# Designing an antibody Fv against Cas2

The target is the CRISPR-associated endoribonuclease Cas2 from the Terrabacteria group.

Target sequence: MRCLLIYDIPDDRVRTKIADFCLDYGLDRVQYSAFLGRLSPNQQEELMLKIEERIGKAAARVHLFPLCKEDWRKRLVVEQGMDE

Starting heavy and light chains, each numbered sequentially: VH: EVQLVESGAEVKKPGASVKVSCKASGYTFEKSFMHWVRQAPGQRLEWMGWILIIIGNTKYSQKFQDRVTITRDTSASTAYMELSSLRSEDTAIYYCARDGWETKRTPKKLTAEPKQYWGQGTLVTVSS VL: QSALTQPASVSGSPGQSITISCTGTSSDVRDFLYVSWFQQHPGKAPKLMLYDASRRASGVSSRFSGSKSGNTASLTISGLQAEDEADYYCSSYSIFSDGVFGGGTKLTVL

Co-folded model of the target and the binder:
């Protein structure tokens, strides 16, 4: 299934590592913080868990959209520490 | 090899609309964002919005969101920007810009670098 | 308000180094995460020189360097040459927020 992963992560080291994870899972970078490619359901879960672990307590917003039907309503979301 | 070719210059009256096209060649059209940026004579660059080609989703600048529509036709590899209710202040050169990236393999890891291309610009003149 | 402040002009002599500043005015850190620098010669479209604050785009001379600290990014051009005379724009973009350009800096090589 084709997926779009986008993120907004203020910490430079965390943000760089998340980009590395996206590339390692075979996603193509389409913008600074946007990645596009095919992920199986298991890969989607694995990638988001790996991202969540690396984020730890850092402020982050991460959205994963499956693109085939209801893109916005079916996205996987990790958000913390962004509301100041 | 990669080219973005915009439609020709236009002269419009206040209150009219303009639709600028941007035909892409030399790359995979769907795997990119397309931005629209304008520049009034002697003034700064001004971002208008983007479209993610593969799904057609858009984001518009707060300044333009009531008047701008960005679309694409994937079968023609063409993006469009339409600006309505034109005013004399809308006189500017309108650029499309491809926001794309290329994955590179290094000995340590995969990386990505930008591959940005700009159209030649379309002059839109709004005069009464 | 998402705005980027640049000096209106800078000048230098051939062989010298100059620095152009770009300061974000927004209190939202997300409005200054990714900074790019563009060079624009008269009558031409902008050309990407630096991305992610300090990385050179393909084919850009090592005379161009960049940095970011806090809310300020800097473009430094060493060994100034006549062809460096142009307008320079910083830009900040996040997929969650509007893109913005600085007001531009005219570089004159004396």
């Amino acid at each position: 299934m084709r997926c779009l992963l986008i993120y907004d992560i203020p910490d430079d080291r965390v943000r760089t590592k998340i980009a590395d994870f996206c590339l390692d899972y075979g996603l193509d970078r389409v913008q600074y913080s946007a990645f596009l490619g095919r992920l199986s359901p298991n890969q989607q879960e694995e990638l988001m868990l790996k991202i969540e672990e690396r984020i730890g307590k850092a402020a982050a917003r991460v959205h994963l959209f499956p693109l085939c039907k209801e893109d916005w309503r079916k996205r996987l979301v990790v958000e913390q520490g962004m509301d100041e | 090899e990669v080219q973005l070719v915009e439609s020709g210059a236009e002269v419009k009256k206040p209150g009219a609309s303009v639709k600028v096209s941007c035909k892409a060649s030399g790359y995979t059209f769907e795997k990119s964002f397309m931005h629209w940026v304008r520049q009034a004579p002697g003034q700064r660059l001004e971002w208008m919005g983007w479209i993610l080609i593969i799904i057609g989703n858009t984001k518009y600048s707060q300044k333009f969101q009531d008047r701008v529509t960005i679309t694409r036709d994937t079968s023609a590899s063409t993006a469009y920007m339409e600006l309505s209710s034109l005013r004399s202040e809308d006189t500017a050169i309108y650029y499309c810009a491809r926001d794309g990236w290329e994955t590179k393999r290094t000995p340590k890891k995969l990386t990505a670098e930008p591959k940005q291309y700009w159209g030649q610009g379309t002059l839109v003149t709004v005069s009464s | 308000q998402s705005a980027l402040t640049q000096p209106a002009s800078v000048s230098g002599s051939p062989g010298q180094s100059i620095t152009i500043s770009c300061t974000g005015t927004s209190s939202d850190v997300r409005d200054f995460l990714y900074v790019s620098w563009f060079q624009q010669h008269p009558g031409k479209a902008p050309k990407l020189m630096l991305y992610d604050a300090s990385r050179r785009a393909s084919g850009v001379s090592s005379r161009f360097s960049g940095s970011k600290s806090g809310n300020t990014a800097s473009l430094t051009i060493s060994g100034l040459q006549a062809e460096d005379e142009a307008d320079y724009y910083c830009s900040s973009y996040s997929i969650f927020s509007d893109g913005v350009f600085g007001g531009g800096t005219k570089l004159t090589v004396l």

All structures and outcomes here are computed predictions, not experimental measurements.

## Round 1: heavy T103->V + light Y34->I + light Y51->W + light Y93->L

What does replacing three tyrosines and a threonine do?

Result: The variant is expected to be a far weaker binder than the incumbent starting design and has no reliable pose. Light Y34 hydrogen-bonds to target R15 and S33, which isoleucine's side chain cannot do. Light Y51 and Y93 rest against target Y32 and Q31, respectively, while heavy T103 only grazes target L23 and D28. No single mutation can be blamed.

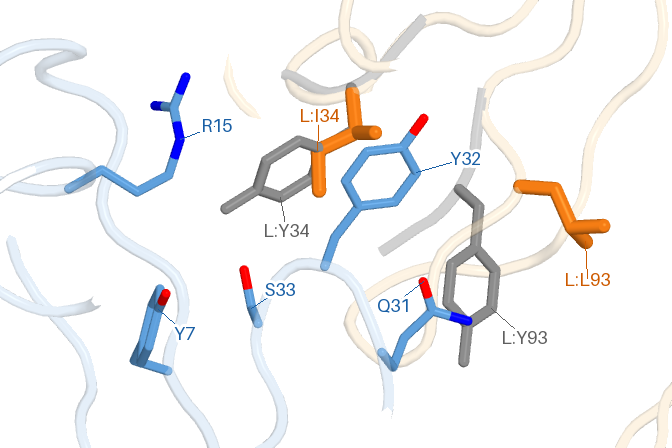
Light Y34->I + Y93->L overlaid on the incumbent's pose near target R15, Q31, Y32 and S33, with old side chains gray, new ones orange and target residues blue. These views use one predicted model apiece and draw its polar contacts as dashes; some don't hold up in repeat predictions, and the text doesn't count them.

## Round 2: light R55->K + light S94->D

How does an aspartate fare in CDR-L3?

Result: The pair is computed to be favorable and becomes the incumbent. Light S94 only brushes target D8, whereas D94 hydrogen-bonds to target S33. That bond may outweigh the like charge near D8 and the loss of light Y34's bond to S33. Neither residue at light 55 makes steady contact.

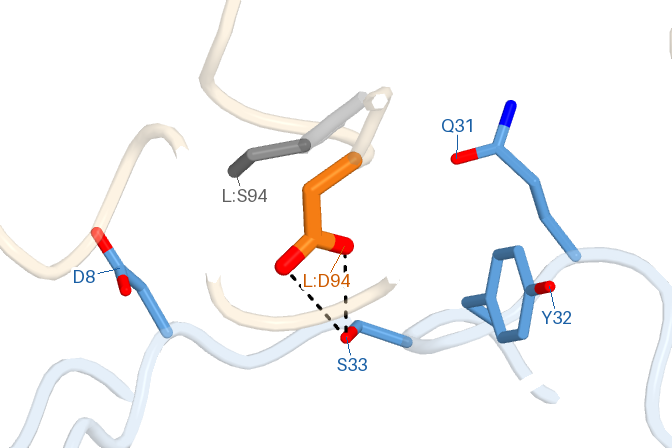
Light S94->D beside target D8 and S33.

## Round 3: heavy F33->I + light L33->A

What happens with smaller hydrophobic side chains in both CDR1 loops?

Result: This design is expected to be a weaker binder, and the incumbent stays. Heavy F33 covers target V30, Q31 and A34, but isoleucine reaches only Q31. Light L33 lies against target P10 and R15, while alanine scarcely reaches R15. Lost packing at either site could be responsible.

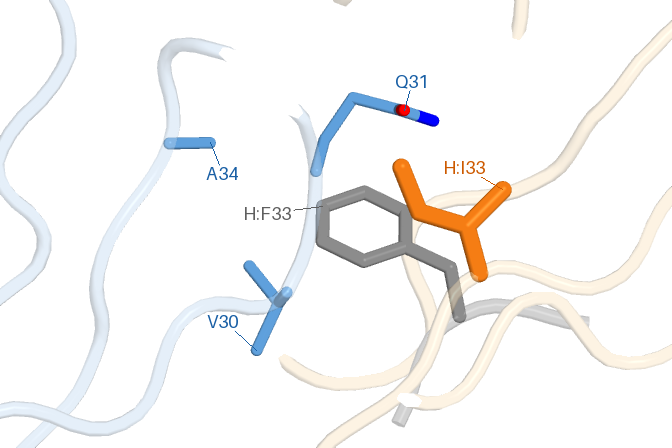
Heavy F33->I with target V30, Q31 and A34.

## Round 4: heavy T103->D + light Y34->R

What comes of adding two charges?

Result: The change is computed to be highly unfavorable, with no dependable pose, and is dropped. Light Y34 bonds to target R15 and lies against Y32; arginine could repel R15. Likewise, heavy D103 could repel nearby target D28.

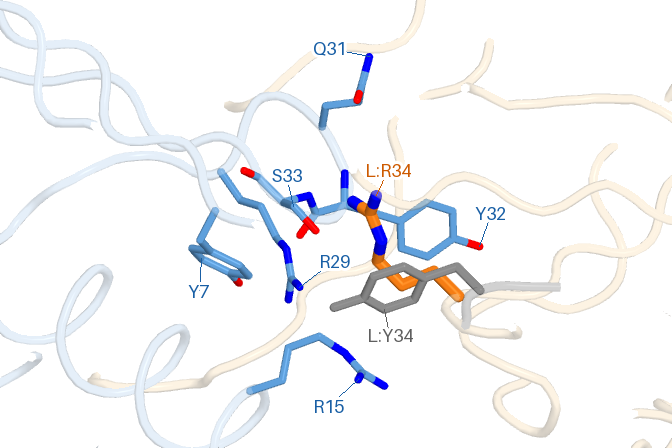
Light Y34->R overlaid on the incumbent's pose near target R15 and Y32.

## Round 5: heavy L52->F + light Y51->R

How does gaining one ring and giving up another play out?

Result: A far weaker binder is expected, so the incumbent stands. Heavy L52 in CDR-H2 touches target L4, and light framework Y51 touches target Y32. Arginine replaces that aromatic contact partner with a flexible charge, but without a trustworthy pose the cause is uncertain.

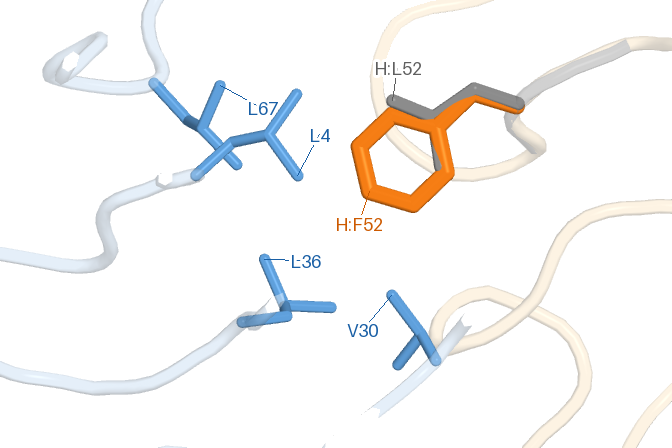
Heavy L52->F overlaid on the incumbent's pose near target L4 and V30.

## Round 6: heavy W101->T + light Y34->I + light Y51->L + light D94->Y

What follows from changing four residues around target Y32 and S33?

Result: The set is computed to be very unfavorable, yields no reliable pose and is discarded. Heavy W101 in CDR-H3 spans target R29 through Y32, more than threonine could plausibly cover. The rings of light Y34 and Y51 also go, as does the carboxylate that bonds to target S33.

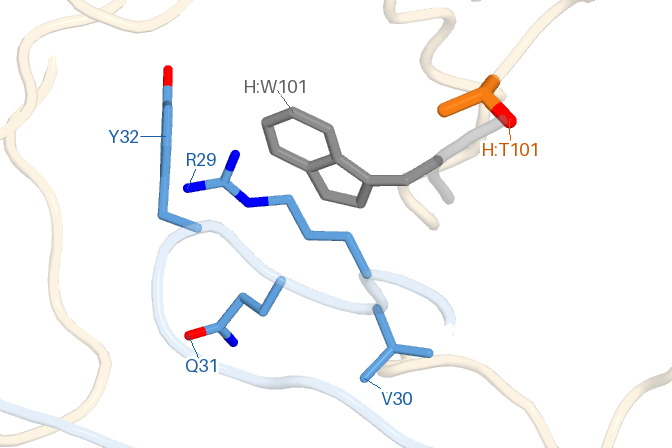
Heavy W101->T overlaid on the incumbent's pose along target R29 through Y32.

## Round 7: heavy D99->I + light D94->N

What if two aspartates become neutral?

Result: The variant is expected to be a much weaker binder and is not kept. Heavy D99 only grazes target V30 and Q31, and asparagine could in principle preserve light D94's bond to target S33. No convincing pose emerges, and the old contacts do not explain so large a loss.

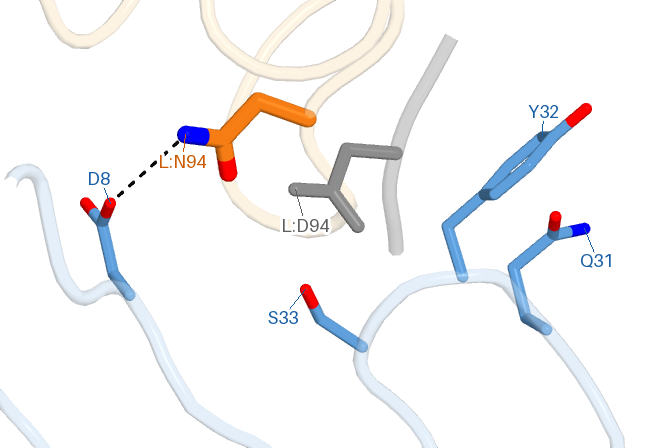
Light D94->N near target D8 and S33.

## Round 8: heavy L52->F + heavy D99->E + light L33->I + light S97->T

How do four conservative mutations add up?

Result: Together they are computed to be favorable, and all enter the incumbent. Heavy F52 keeps target L4 and adds V30, a natural hydrophobic pairing, while the longer heavy E99 settles against target Q31. Light I33 keeps target R15 but loses P10, and light 97 still has no steady contact. The added packing may explain the gain, and F52's presence here points to light Y51->R as round 5's likelier problem.

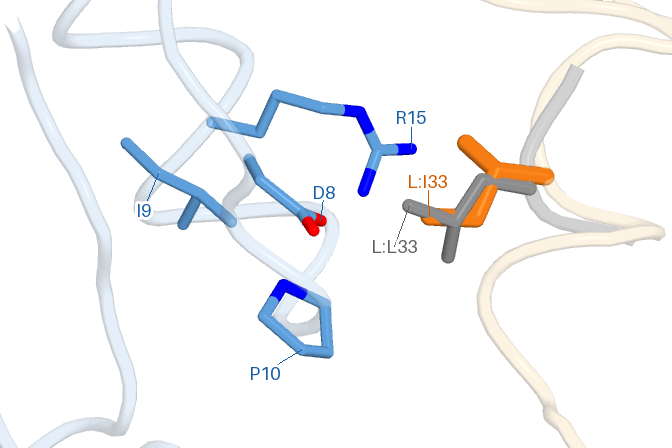
Light L33->I beside target P10 and R15.

## Round 9: heavy L110->P + light I33->R

What do a CDR-H3 proline and a CDR-L1 arginine do?

Result: The pair is computed to be about neutral, leaving the incumbent in place. Light R33 retains contact with target R15, now a like charge, and forms a salt bridge with D8. Heavy P110 touches target L23 as leucine does, and heavy T103 and R105 gain hydrogen bonds. Repulsion or proline's backbone constraint may offset these gains.

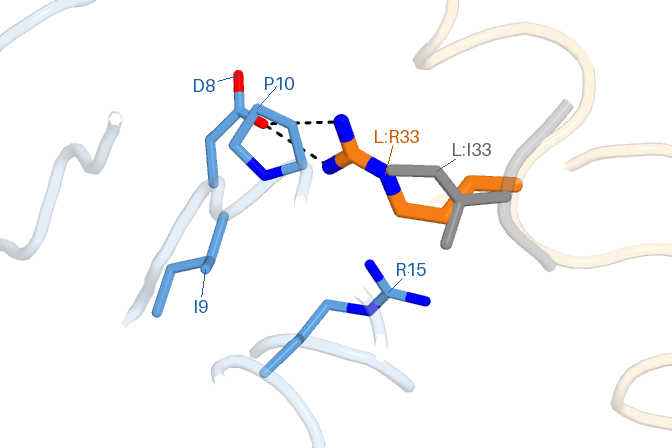
Light I33->R with target D8 and R15.

## Round 10: light Y93->P + light F96->I

How does CDR-L3 respond to replacing two aromatics?

Result: This is expected to be a far weaker binder, with no credible pose, and is set aside. Light Y93 lies against target Q31 and Y32, and light F96 covers target I6, Y7 and D8. Both replacements offer less surface, and proline may reshape the loop.

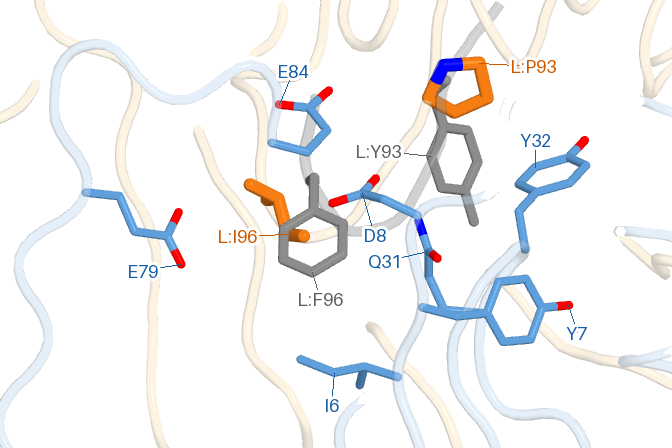
Light Y93->P + F96->I near target I6, Y7, D8, Q31 and Y32.

## Round 11: heavy G100->T + light Y93->T

What does a threonine in each CDR3 loop do?

Result: The mutations are computed to be unfavorable and are not retained. Light T93 keeps target Y32 but loses Q31, and light I95 loses its packing and backbone hydrogen bond there too. Tyrosine may therefore support its neighbors. Heavy 100 makes no steady contact either way, though replacing glycine could strain the loop.

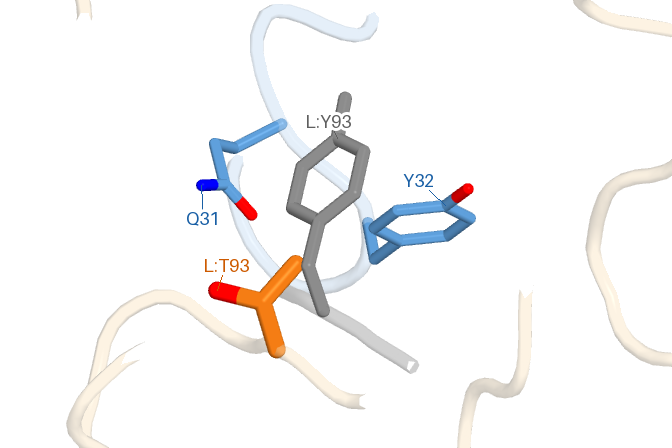
Light Y93->T beside target Q31 and Y32.

## Round 12: heavy Q116->L + light I33->R

How does the CDR-L1 arginine fare with a different partner?

Result: The design is expected to be a stronger binder and becomes the incumbent. Light R33 again adds a salt bridge to target D8 while lying against R15. Heavy 116 has no steady target contact before or after. The bridge plausibly helps, but it also appears in neutral round 9, so the accompanying mutation evidently matters.

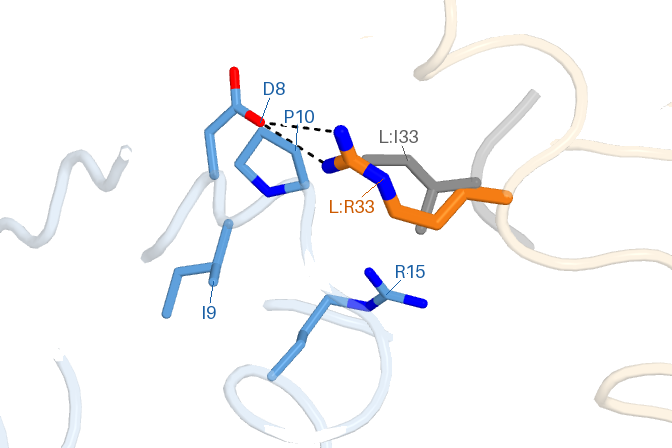
Light I33->R next to target D8 and R15.

## Round 13: heavy T103->K + light R33->E

What happens with a lysine in CDR-H3 and a reversed charge in CDR-L1?

Result: The combination is computed to be strongly unfavorable, lacks a reliable pose and is dropped. Light E33 might attract target R15, but it gives up the bridge to D8 and could repel that residue. Heavy K103 replaces a marginal contact with target L23 and D28, and its share is unknown.

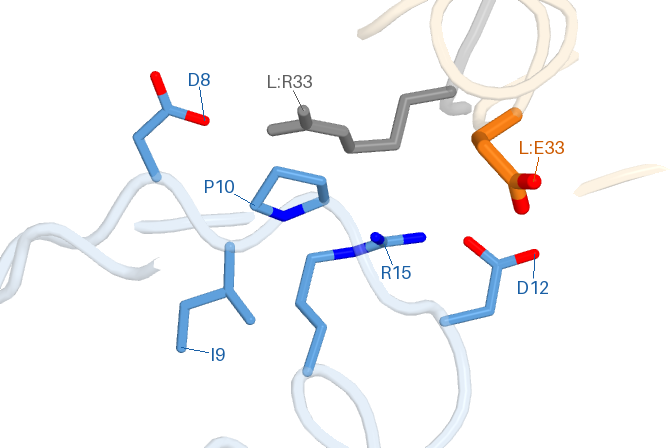
Light R33->E overlaid on the incumbent's pose near target D8 and R15.

## Round 14: heavy I55->V + heavy T58->G + heavy W101->R + light S36->N

What is the effect of mutating three loops at once?

Result: A much weaker binder is expected, with no dependable pose, so the incumbent holds. Heavy R101 would replace the broad ring over target R29 through Y32 with a charge that could repel R29. Heavy I55's contact with target W72 and light S36's hydrogen bond to Y32 are also at stake; heavy T58 has no steady contact.

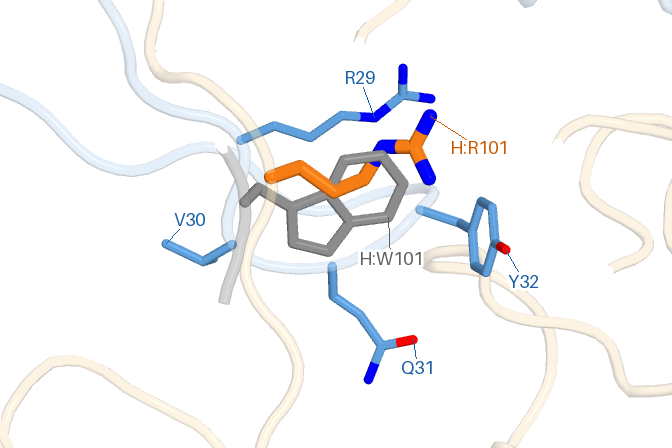
Heavy W101->R overlaid on the incumbent's pose along target R29 through Y32.

## Round 15: light R30->T + light Y93->K

What if a positive charge moves from CDR-L1 to CDR-L3?

Result: The move is computed to be very unfavorable and is not adopted. Light T30 loses arginine's salt bridge to target D8 and only skims P10. Light K93 loses target Q31 and hardly reaches Y32. A new bridge from light K68 to target D12 apparently cannot compensate.

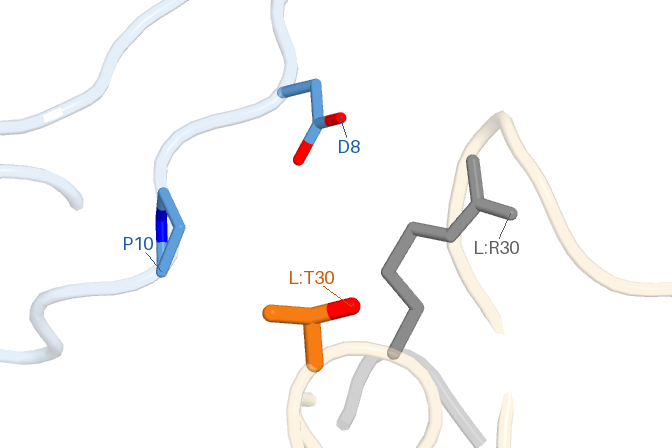
Light R30->T with target D8 and P10.

## The final design

The best design comes from round 12 and is expected to be a far stronger binder than the start, with a confidently predicted interface. It carries heavy L52->F + D99->E + Q116->L and light L33->R + R55->K + S94->D + S97->T.

Final sequences: VH: EVQLVESGAEVKKPGASVKVSCKASGYTFEKSFMHWVRQAPGQRLEWMGWIFIIIGNTKYSQKFQDRVTITRDTSASTAYMELSSLRSEDTAIYYCAREGWETKRTPKKLTAEPKLYWGQGTLVTVSS VL: QSALTQPASVSGSPGQSITISCTGTSSDVRDFRYVSWFQQHPGKAPKLMLYDASKRASGVSSRFSGSKSGNTASLTISGLQAEDEADYYCSSYDIFTDGVFGGGTKLTVL

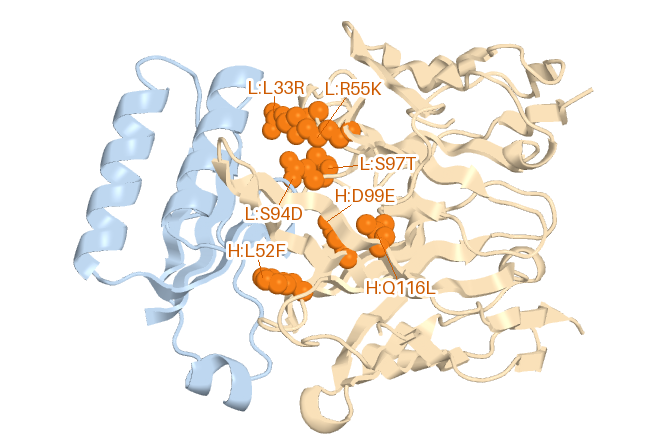
The final complex, with the target pale blue, the binder pale orange and side chains that differ from the start as orange spheres.

## What this target wants

The predictions favor aromatic coverage of target R29 through Y32, supplied by heavy F33, F52 and W101 and light Y34 and Y93. Light F96 covers target I6 through D8, and heavy I54, I55 and L110 add hydrophobic contacts around this center.

They also favor positive side chains facing the target's acids: light R30 and R33 at D8, heavy K31 at D28 and heavy K109 at D20. Hydrogen-bonding groups suit light 34, 36 and 94, which meet target R15, Y32 and S33, respectively.

The predictions argue against shrinking the central aromatics, replacing them with charges, or giving up the bridges to target D8. Every variant altering light Y34, Y51 or Y93, or heavy W101 or T103, is computed to be unfavorable. Because mutations always come in groups, these preferences remain inferences.